Refining a nanobody against an Agromyces NTF2 family protein

The target was a nuclear transport factor 2 (NTF2) family protein from Agromyces, or possibly one domain of it. The binding site spanned a stretch of helix, several strands and the neighbouring loops.

Target sequence: MSTAAVAERNAAIVERFYESERRRDLETWASLWHPAGRQTFPFSKESEVRGINDLRRVTARKFEVRPPYEIHTRVEAFADPHRVLARLRLVMTVPAGAEVNIWCVFHFDDDGRVLEVEEMLDTASAPPVPQ

Starting nanobody, 121 residues: QVQLQESGGGLVQPGGSLRLSCAASGRTFIFYLMSWFRQAPGKEREFVAVAGGGLGRSFYADSVQGRFTVSRDDAKNTVYLQMNSLKPEDTAVYYCAIRHAFSSFPGYSYWGQGTQVTVSA

Folding the sequences together gives this model.
Amino acid sequence: MSTAAVAERNAAIVERFYESERRRDLETWASLWHPAGRQTFPFSKESEVRGINDLRRVTARKFEVRPPYEIHTRVEAFADPHRVLARLRLVMTVPAGAEVNIWCVFHFDDDGRVLEVEEMLDTASAPPVPQ
Amino acid sequence: QVQLQESGGGLVQPGGSLRLSCAASGRTFIFYLMSWFRQAPGKEREFVAVAGGGLGRSFYADSVQGRFTVSRDDAKNTVYLQMNSLKPEDTAVYYCAIRHAFSSFPGYSYWGQGTQVTVSA
Repeated sequence: MSTAAVAERNAAIVERFYESERRRDLETWASLWHPAGRQTFPFSKESEVRGINDLRRVTARKFEVRPPYEIHTRVEAFADPHRVLARLRLVMTVPAGAEVNIWCVFHFDDDGRVLEVEEMLDTASAPPVPQ
Repeated sequence: QVQLQESGGGLVQPGGSLRLSCAASGRTFIFYLMSWFRQAPGKEREFVAVAGGGLGRSFYADSVQGRFTVSRDDAKNTVYLQMNSLKPEDTAVYYCAIRHAFSSFPGYSYWGQGTQVTVSA
């Protein structure tokens, strides 16, 4: 596949990734990962979630406990077509109009499986919780 | 920094009830989850319950399902744990913990100092 075709495929997979989150569709979400894939957290001093079994377990809990939100995605390419930037803006119903910005860098294998997602969560844009 | 303060622990007979509270103060995340964990002497800390945010669902460890109810008062930044039908096995220090609701890491950023619950005849 050409560099452009690989980039287009991988961007479409990122859109599927977040569509599965919107629908809380754990099976589709999990199917996009390489079995040894990992989620990492460069800005949070946290380790990682490694491997599909732990990714499923953590994400199932996430889908159960989170309140409703809209996910607005902007998908941007790197020169390396196996990497894709997803810039997320989550928009809350409660409090109405509150937003969270999350940037994720996806790393893909040659077959279009997700090997790594680096999650960069912006906590500075959220208003402070009342004291 | 976030400070978490648990209260409401104590001594209770088997079958009794207690209500724990955990108040968050300081600068927290706007979108946070608060959870209860417990640690009995000689055991590892274990998950008890997490309060769902907004219309999200709460989730419970199997050992407490049906007996414990978690709830939130967002105006007070406080989470509660109503513990009914208490058993000696529920004896532990109960901790609350807080994390950003939209982080995908399952770990918790801040922990309270704990409140003792003792269930004995």

Residues were numbered sequentially along each chain, not by an antibody scheme. In the nanobody's third binding loop, CDR3, F102 lay against target R66, Y69, L90, M92 and V100, while S104 hydrogen-bonded to target K62 and E119. CDR2 made backbone hydrogen bonds with target helix residues E64 and V65, and CDR1 met nonpolar side chains including target M92 and P127.

Each candidate carried one or more swaps and was compared with the current lead, initially the starting nanobody. All structures and binding effects came from computation rather than experiment.

The first candidate combined L55G in CDR2 with F102W and G107K in CDR3, and was predicted to be detrimental to binding. Glycine gave up the leucine's packing against target P68, and backbone hydrogen bonds from binder G53 and S103 disappeared. Tryptophan kept the phenylalanine's partners and added target P67, while lysine only grazed target E46. The contacts suggested a loosened CDR2, although no swap was isolated.

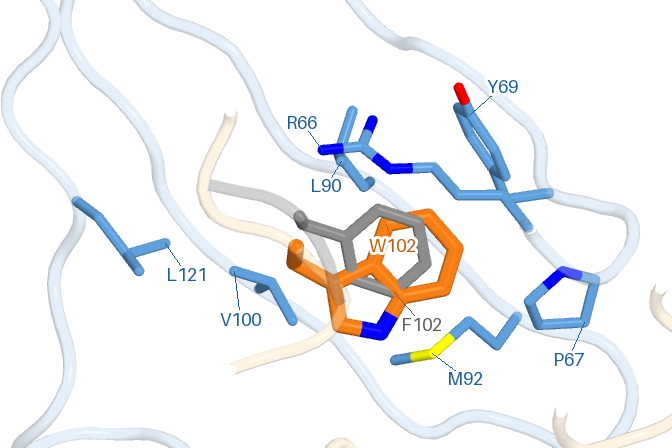
F102W among target R66, Y69, L90 and M92, with the old side chain gray, the new one orange and target residues blue. The close-ups each come from a single predicted structure, whose polar contacts are dashed; the text counts only contacts that most of the models share.

Under F31V in CDR1 and G56N and F59E in CDR2, the modelled interface became weaker. Binder F31 had reached target M92, A98 and V100, whereas the shorter valine found no lasting partner. Glutamate at 59 scarcely met target R61, where the ring had rested, so a complementary charge did not appear to replace the packing. Asparagine at 56 only brushed target V65, and CDR2 lost its backbone bonds to the helix.

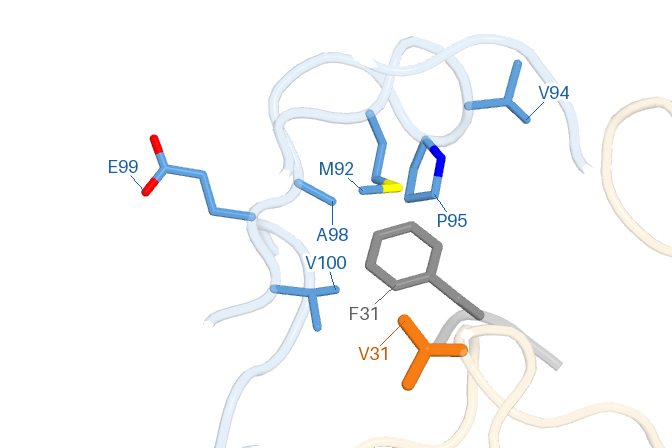
F31V beside target M92, A98 and V100.

G54L in CDR2 gave essentially no change in predicted binding. The glycine had skimmed target P67, and leucine settled against target V94. A new hydrophobic contact was thus not enough in itself, and the swap was not kept.

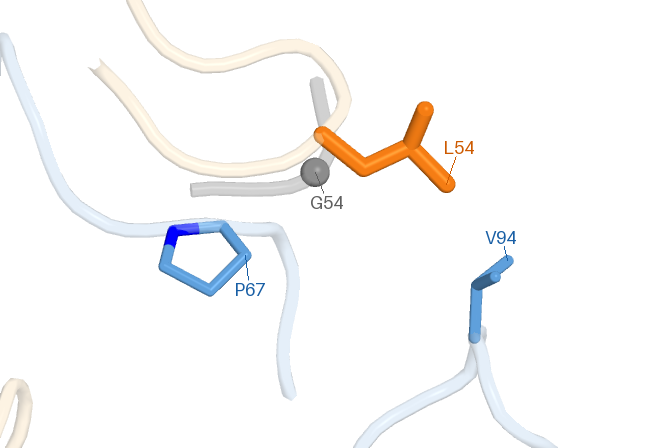
G54L with target P67 and V94.

The candidate with G26R in CDR1, F59I in CDR2 and P106V in CDR3 showed a large loss of predicted affinity. In the current lead, F59 had rested on target R61 and P106 on target V58, with G26 marginally touching target V129. Disturbing both helix contacts may have been costly, but the candidate could not be placed reliably on the target, so the cause stayed uncertain.

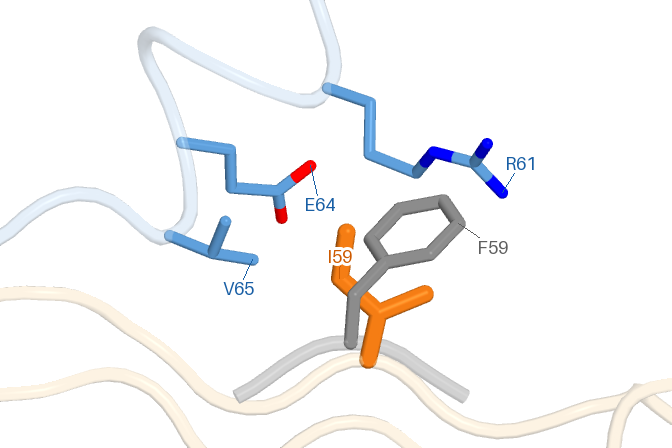
F59I near target R61, E64 and V65.

For predicted binding, the CDR1 pair I30A and F31N was highly detrimental. No dependable model of the complex emerged. The original residues had covered target P127, M92, A98 and V100, and a small alanine and a polar asparagine were plausibly poor partners for that nonpolar surface.

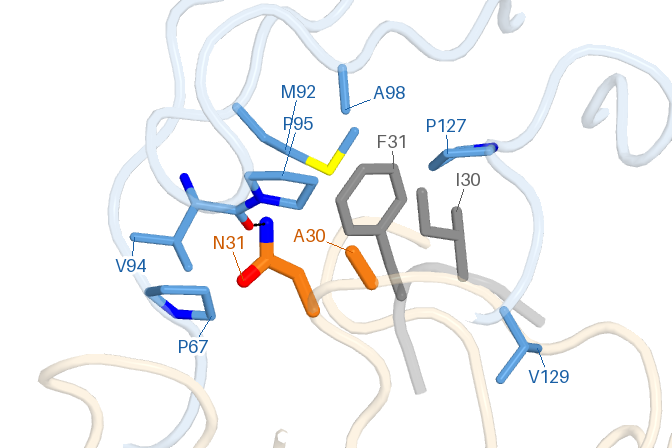
I30A and F31N near target M92, A98 and P127.

With F105Y in CDR3, the computed interface became neither clearly stronger nor weaker. The ring stayed on target F41 and exchanged target E46 for S47, while binder S103 lost its backbone bond to target R66. The added hydroxyl apparently offered no net advantage, and the starting nanobody remained the current lead.

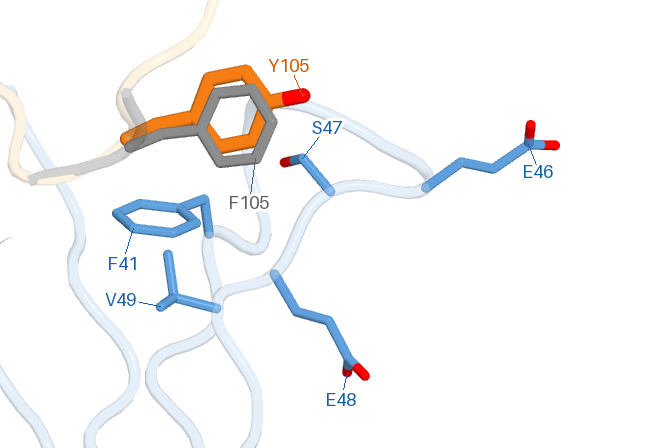
F105Y beside target F41, E46 and S47.

T28S in CDR1 together with F105S made a better predicted binder. Threonine had only grazed target V129, but serine lay along target P127, P128 and V129 and formed a backbone hydrogen bond with P127. Serine at 105 still met target F41 and E46, so those contacts did not require a ring, and its neighbours S104 and P106 gained target Q39 and V49, respectively. Either swap could have supplied the benefit, and both were carried forward.

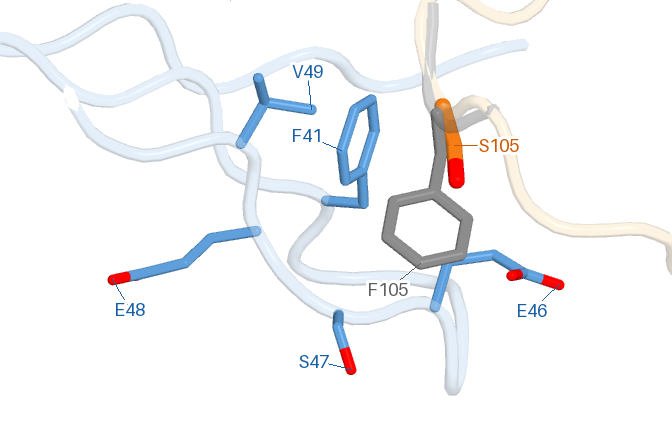
F105S beside target F41, E46 and V49.

The candidate pairing F102W with G107K came out near parity in predicted affinity and was set aside. Tryptophan touched the same target residues as phenylalanine, lysine only skirted target K45, E46 and S47, and binder S28 lost its hold on target P127. The result hinted that L55G had been the liability in the first candidate, though the current lead had since changed.

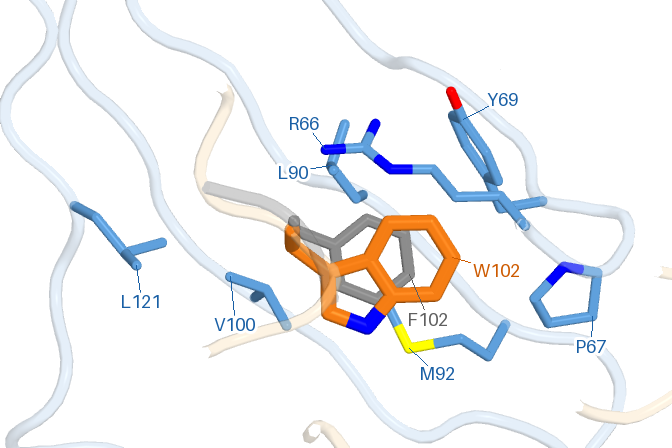
F102W among target R66, P67, Y69, L90 and M92.

The CDR3 swaps H100F, A101Q and G107K were together predicted to be beneficial. Phenylalanine kept the histidine's contacts with target V100 and L121, probably suiting those nonpolar side chains better. Glutamine lay against target P67, although binder positions 101 and 102 lost backbone bonds to target R66. Lysine now pressed on the oppositely charged target E46, which glycine had hardly reached, and binder L55 gained target T93 and V94. All three swaps entered the current lead, their separate contributions unresolved.

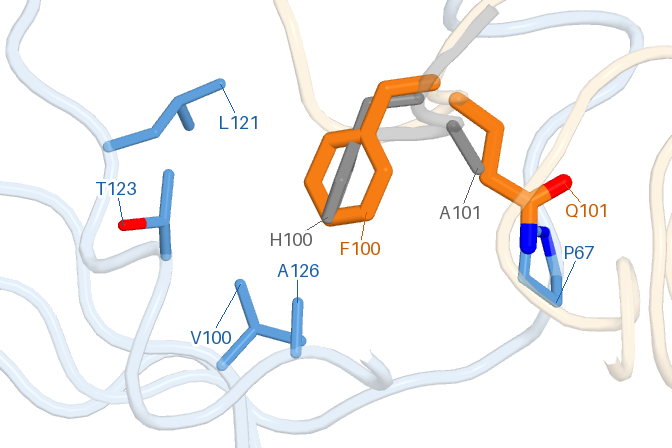
H100F and A101Q with target P67, V100 and L121.

Under S105W, the predicted interface weakened. Serine had touched target F41 and hydrogen-bonded to target E46. Tryptophan kept the F41 contact but moved from E46 to S47, forfeiting the bond. A small polar side chain seemed to fit this target loop better than a very large ring.

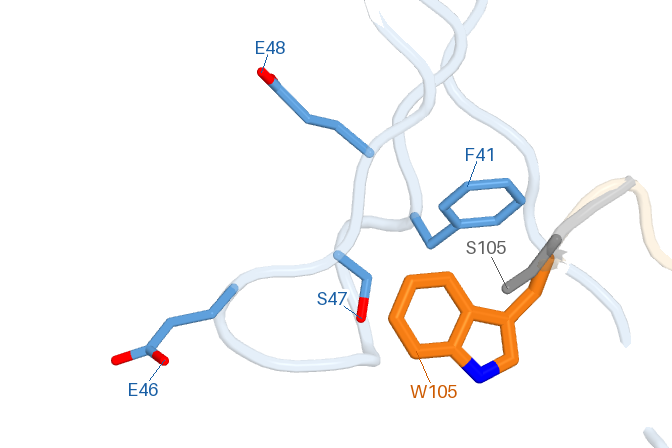
S105W beside target F41, E46 and S47.

G54D with K107T produced a worse binder in the prediction. Aspartate put a charge against nonpolar target V94, which glycine had only brushed. Threonine stayed on target E46 and bonded to the backbone of target S47, but lacked the lysine's positive charge. Either change in charge might have outweighed the polar contacts gained, which included a salt bridge from binder R57 to target E64.

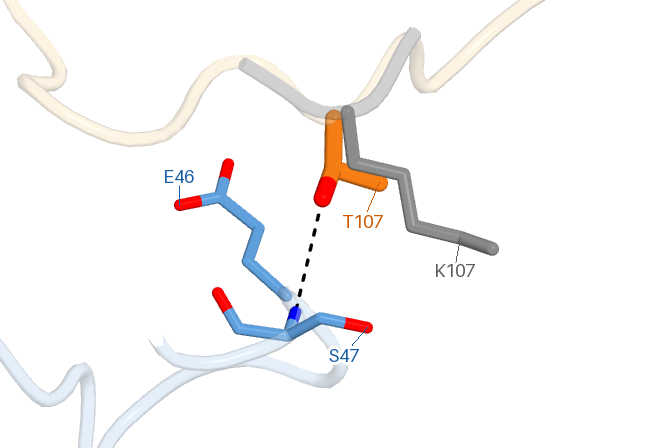
K107T with target E46 and S47.

The candidate carrying F31L and L33A in CDR1, plus S105Y, roughly matched the current lead in predicted affinity. Leucine held target M92 but not V100 or P127, and alanine let go of target V65, which binder V50 picked up. Tyrosine traded the hydrogen bond to target E46 for contact with target S44 and S47. Gains and losses may have cancelled, and none of the swaps was retained.

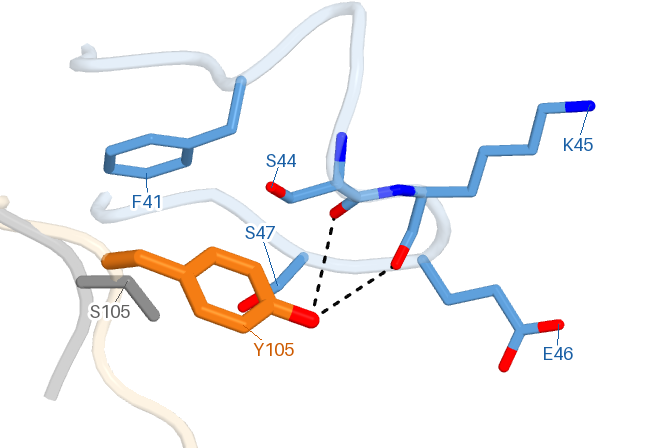
S105Y near target F41, S44, E46 and S47.

R27V in CDR1 with P106M was computed to be strongly detrimental. Arginine had made only glancing contact with target V129, and valine made none that lasted. Methionine kept the proline's contact with target V58 but lost target V49, while binder L55 slipped off target T93 and V94. Proline restricts the backbone, so its removal may have unsettled CDR3, though an effect of R27V could not be excluded.

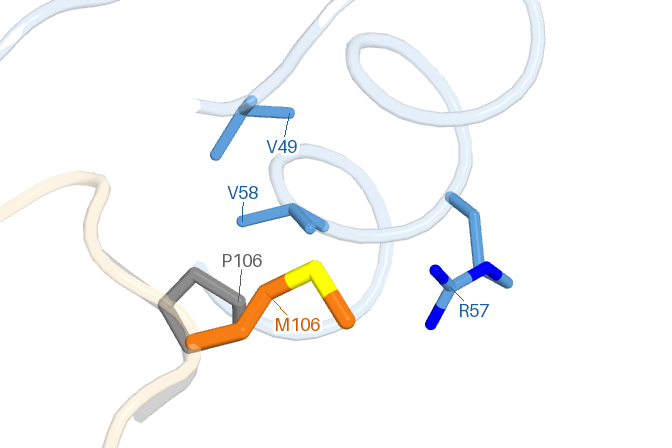
P106M with target V49 and V58.

With F31M alone, the modelled interface grew stronger. Methionine kept the ring's contacts with target M92 and P127 and reached target P95 in place of V100. Binder Q101 and F102 also regained their backbone bonds to target R66. A flexible nonpolar chain probably fitted this patch in a way that let CDR3 settle, and the candidate became the current lead.

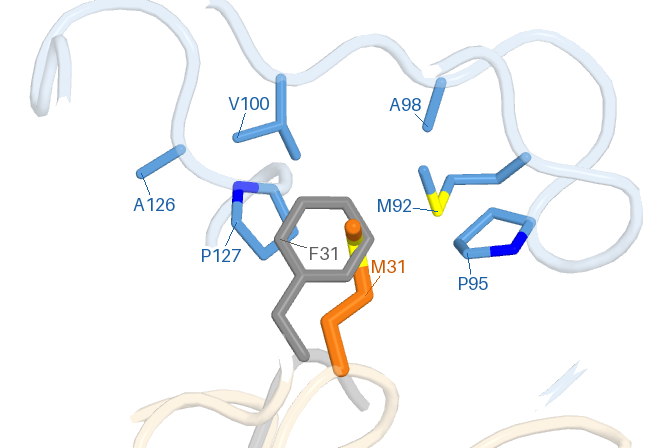
F31M among target M92, P95 and P127.

The CDR2 pair G53N and G56D gave a far worse predicted binder. Asparagine tightened a faint contact with target P67 and bonded to the backbone of target V94, but aspartate lost the glycine's light touch on target V65 to P67. Binder L55 came away from target P68, T93 and V94, and binder R57 approached the like-charged target R24. One or both glycines may have permitted the loop shape that positioned L55.

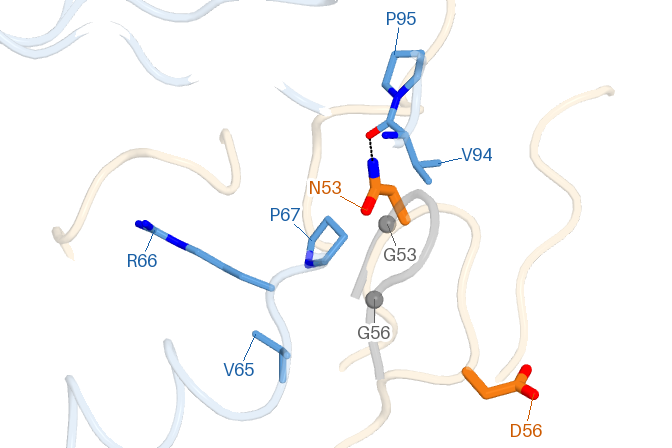
G53N and G56D near target V65, P67 and V94.

The candidate with M31Y, L55F and S103R, one swap in each binding loop, suffered a large loss of predicted affinity. Tyrosine exchanged target P95 for A98, and phenylalanine lost target T93. Arginine kept the backbone bond to target R66 while adding a salt bridge to target E46 and contact with target L121. However, binder F102 no longer nestled against target R66 and P67, suggesting that the added bulk had shifted it.

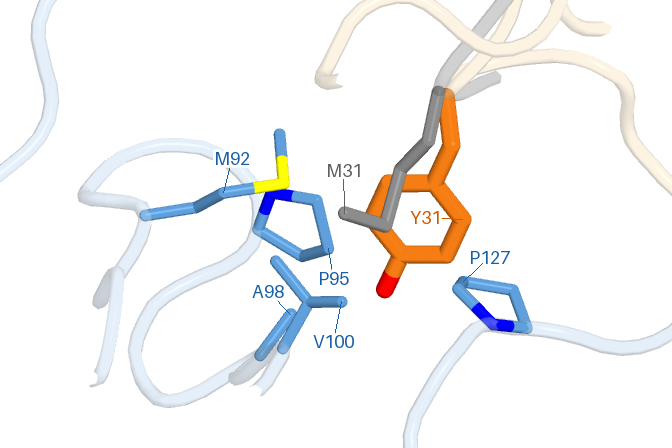
M31Y among target M92, P95, A98 and P127.

The best design overall was therefore the F31M candidate, which also carried T28S, H100F, A101Q, F105S and G107K. It was predicted to bind far better than the starting nanobody, and its interface was modelled with confidence.

Final sequence: QVQLQESGGGLVQPGGSLRLSCAASGRSFIMYLMSWFRQAPGKEREFVAVAGGGLGRSFYADSVQGRFTVSRDDAKNTVYLQMNSLKPEDTAVYYCAIRFQFSSSPKYSYWGQGTQVTVSA

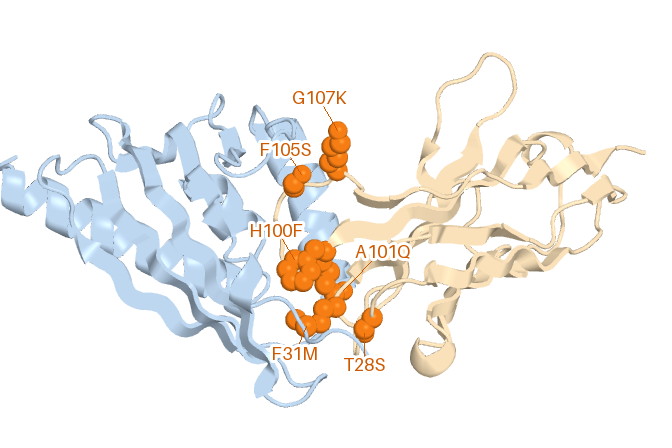
The final complex, with the target pale blue, the binder pale orange and side chains that differ from the start as orange spheres.

For this target, the predictions favored nonpolar packing supported by backbone hydrogen bonds. In CDR3, that meant F100 against target V100 and L121, F102 against target Y69, L90 and M92, and the backbone of residues 101 to 103 bonded to target R66. Tryptophan at 102 showed no evident advantage. The favored loop continued with S104 bonded to target E119, a small serine at 105 on target F41, proline at 106 against target V49 and V58, and lysine at 107 beside target E46.

Elsewhere, the predictions favored a flexible hydrophobic residue at binder position 31, where methionine gave the only gain traced to a single swap. They also favored keeping L55 on target P68, T93 and V94, and F59 on target R61. Tryptophan at 105 was unfavorable by itself. The other things to avoid were inferred from combined swaps: short or polar residues at 31, acidic residues in CDR2, loss of the glycines at 53 and 56 or the proline at 106, and added bulk that gained a salt bridge at the expense of existing packing.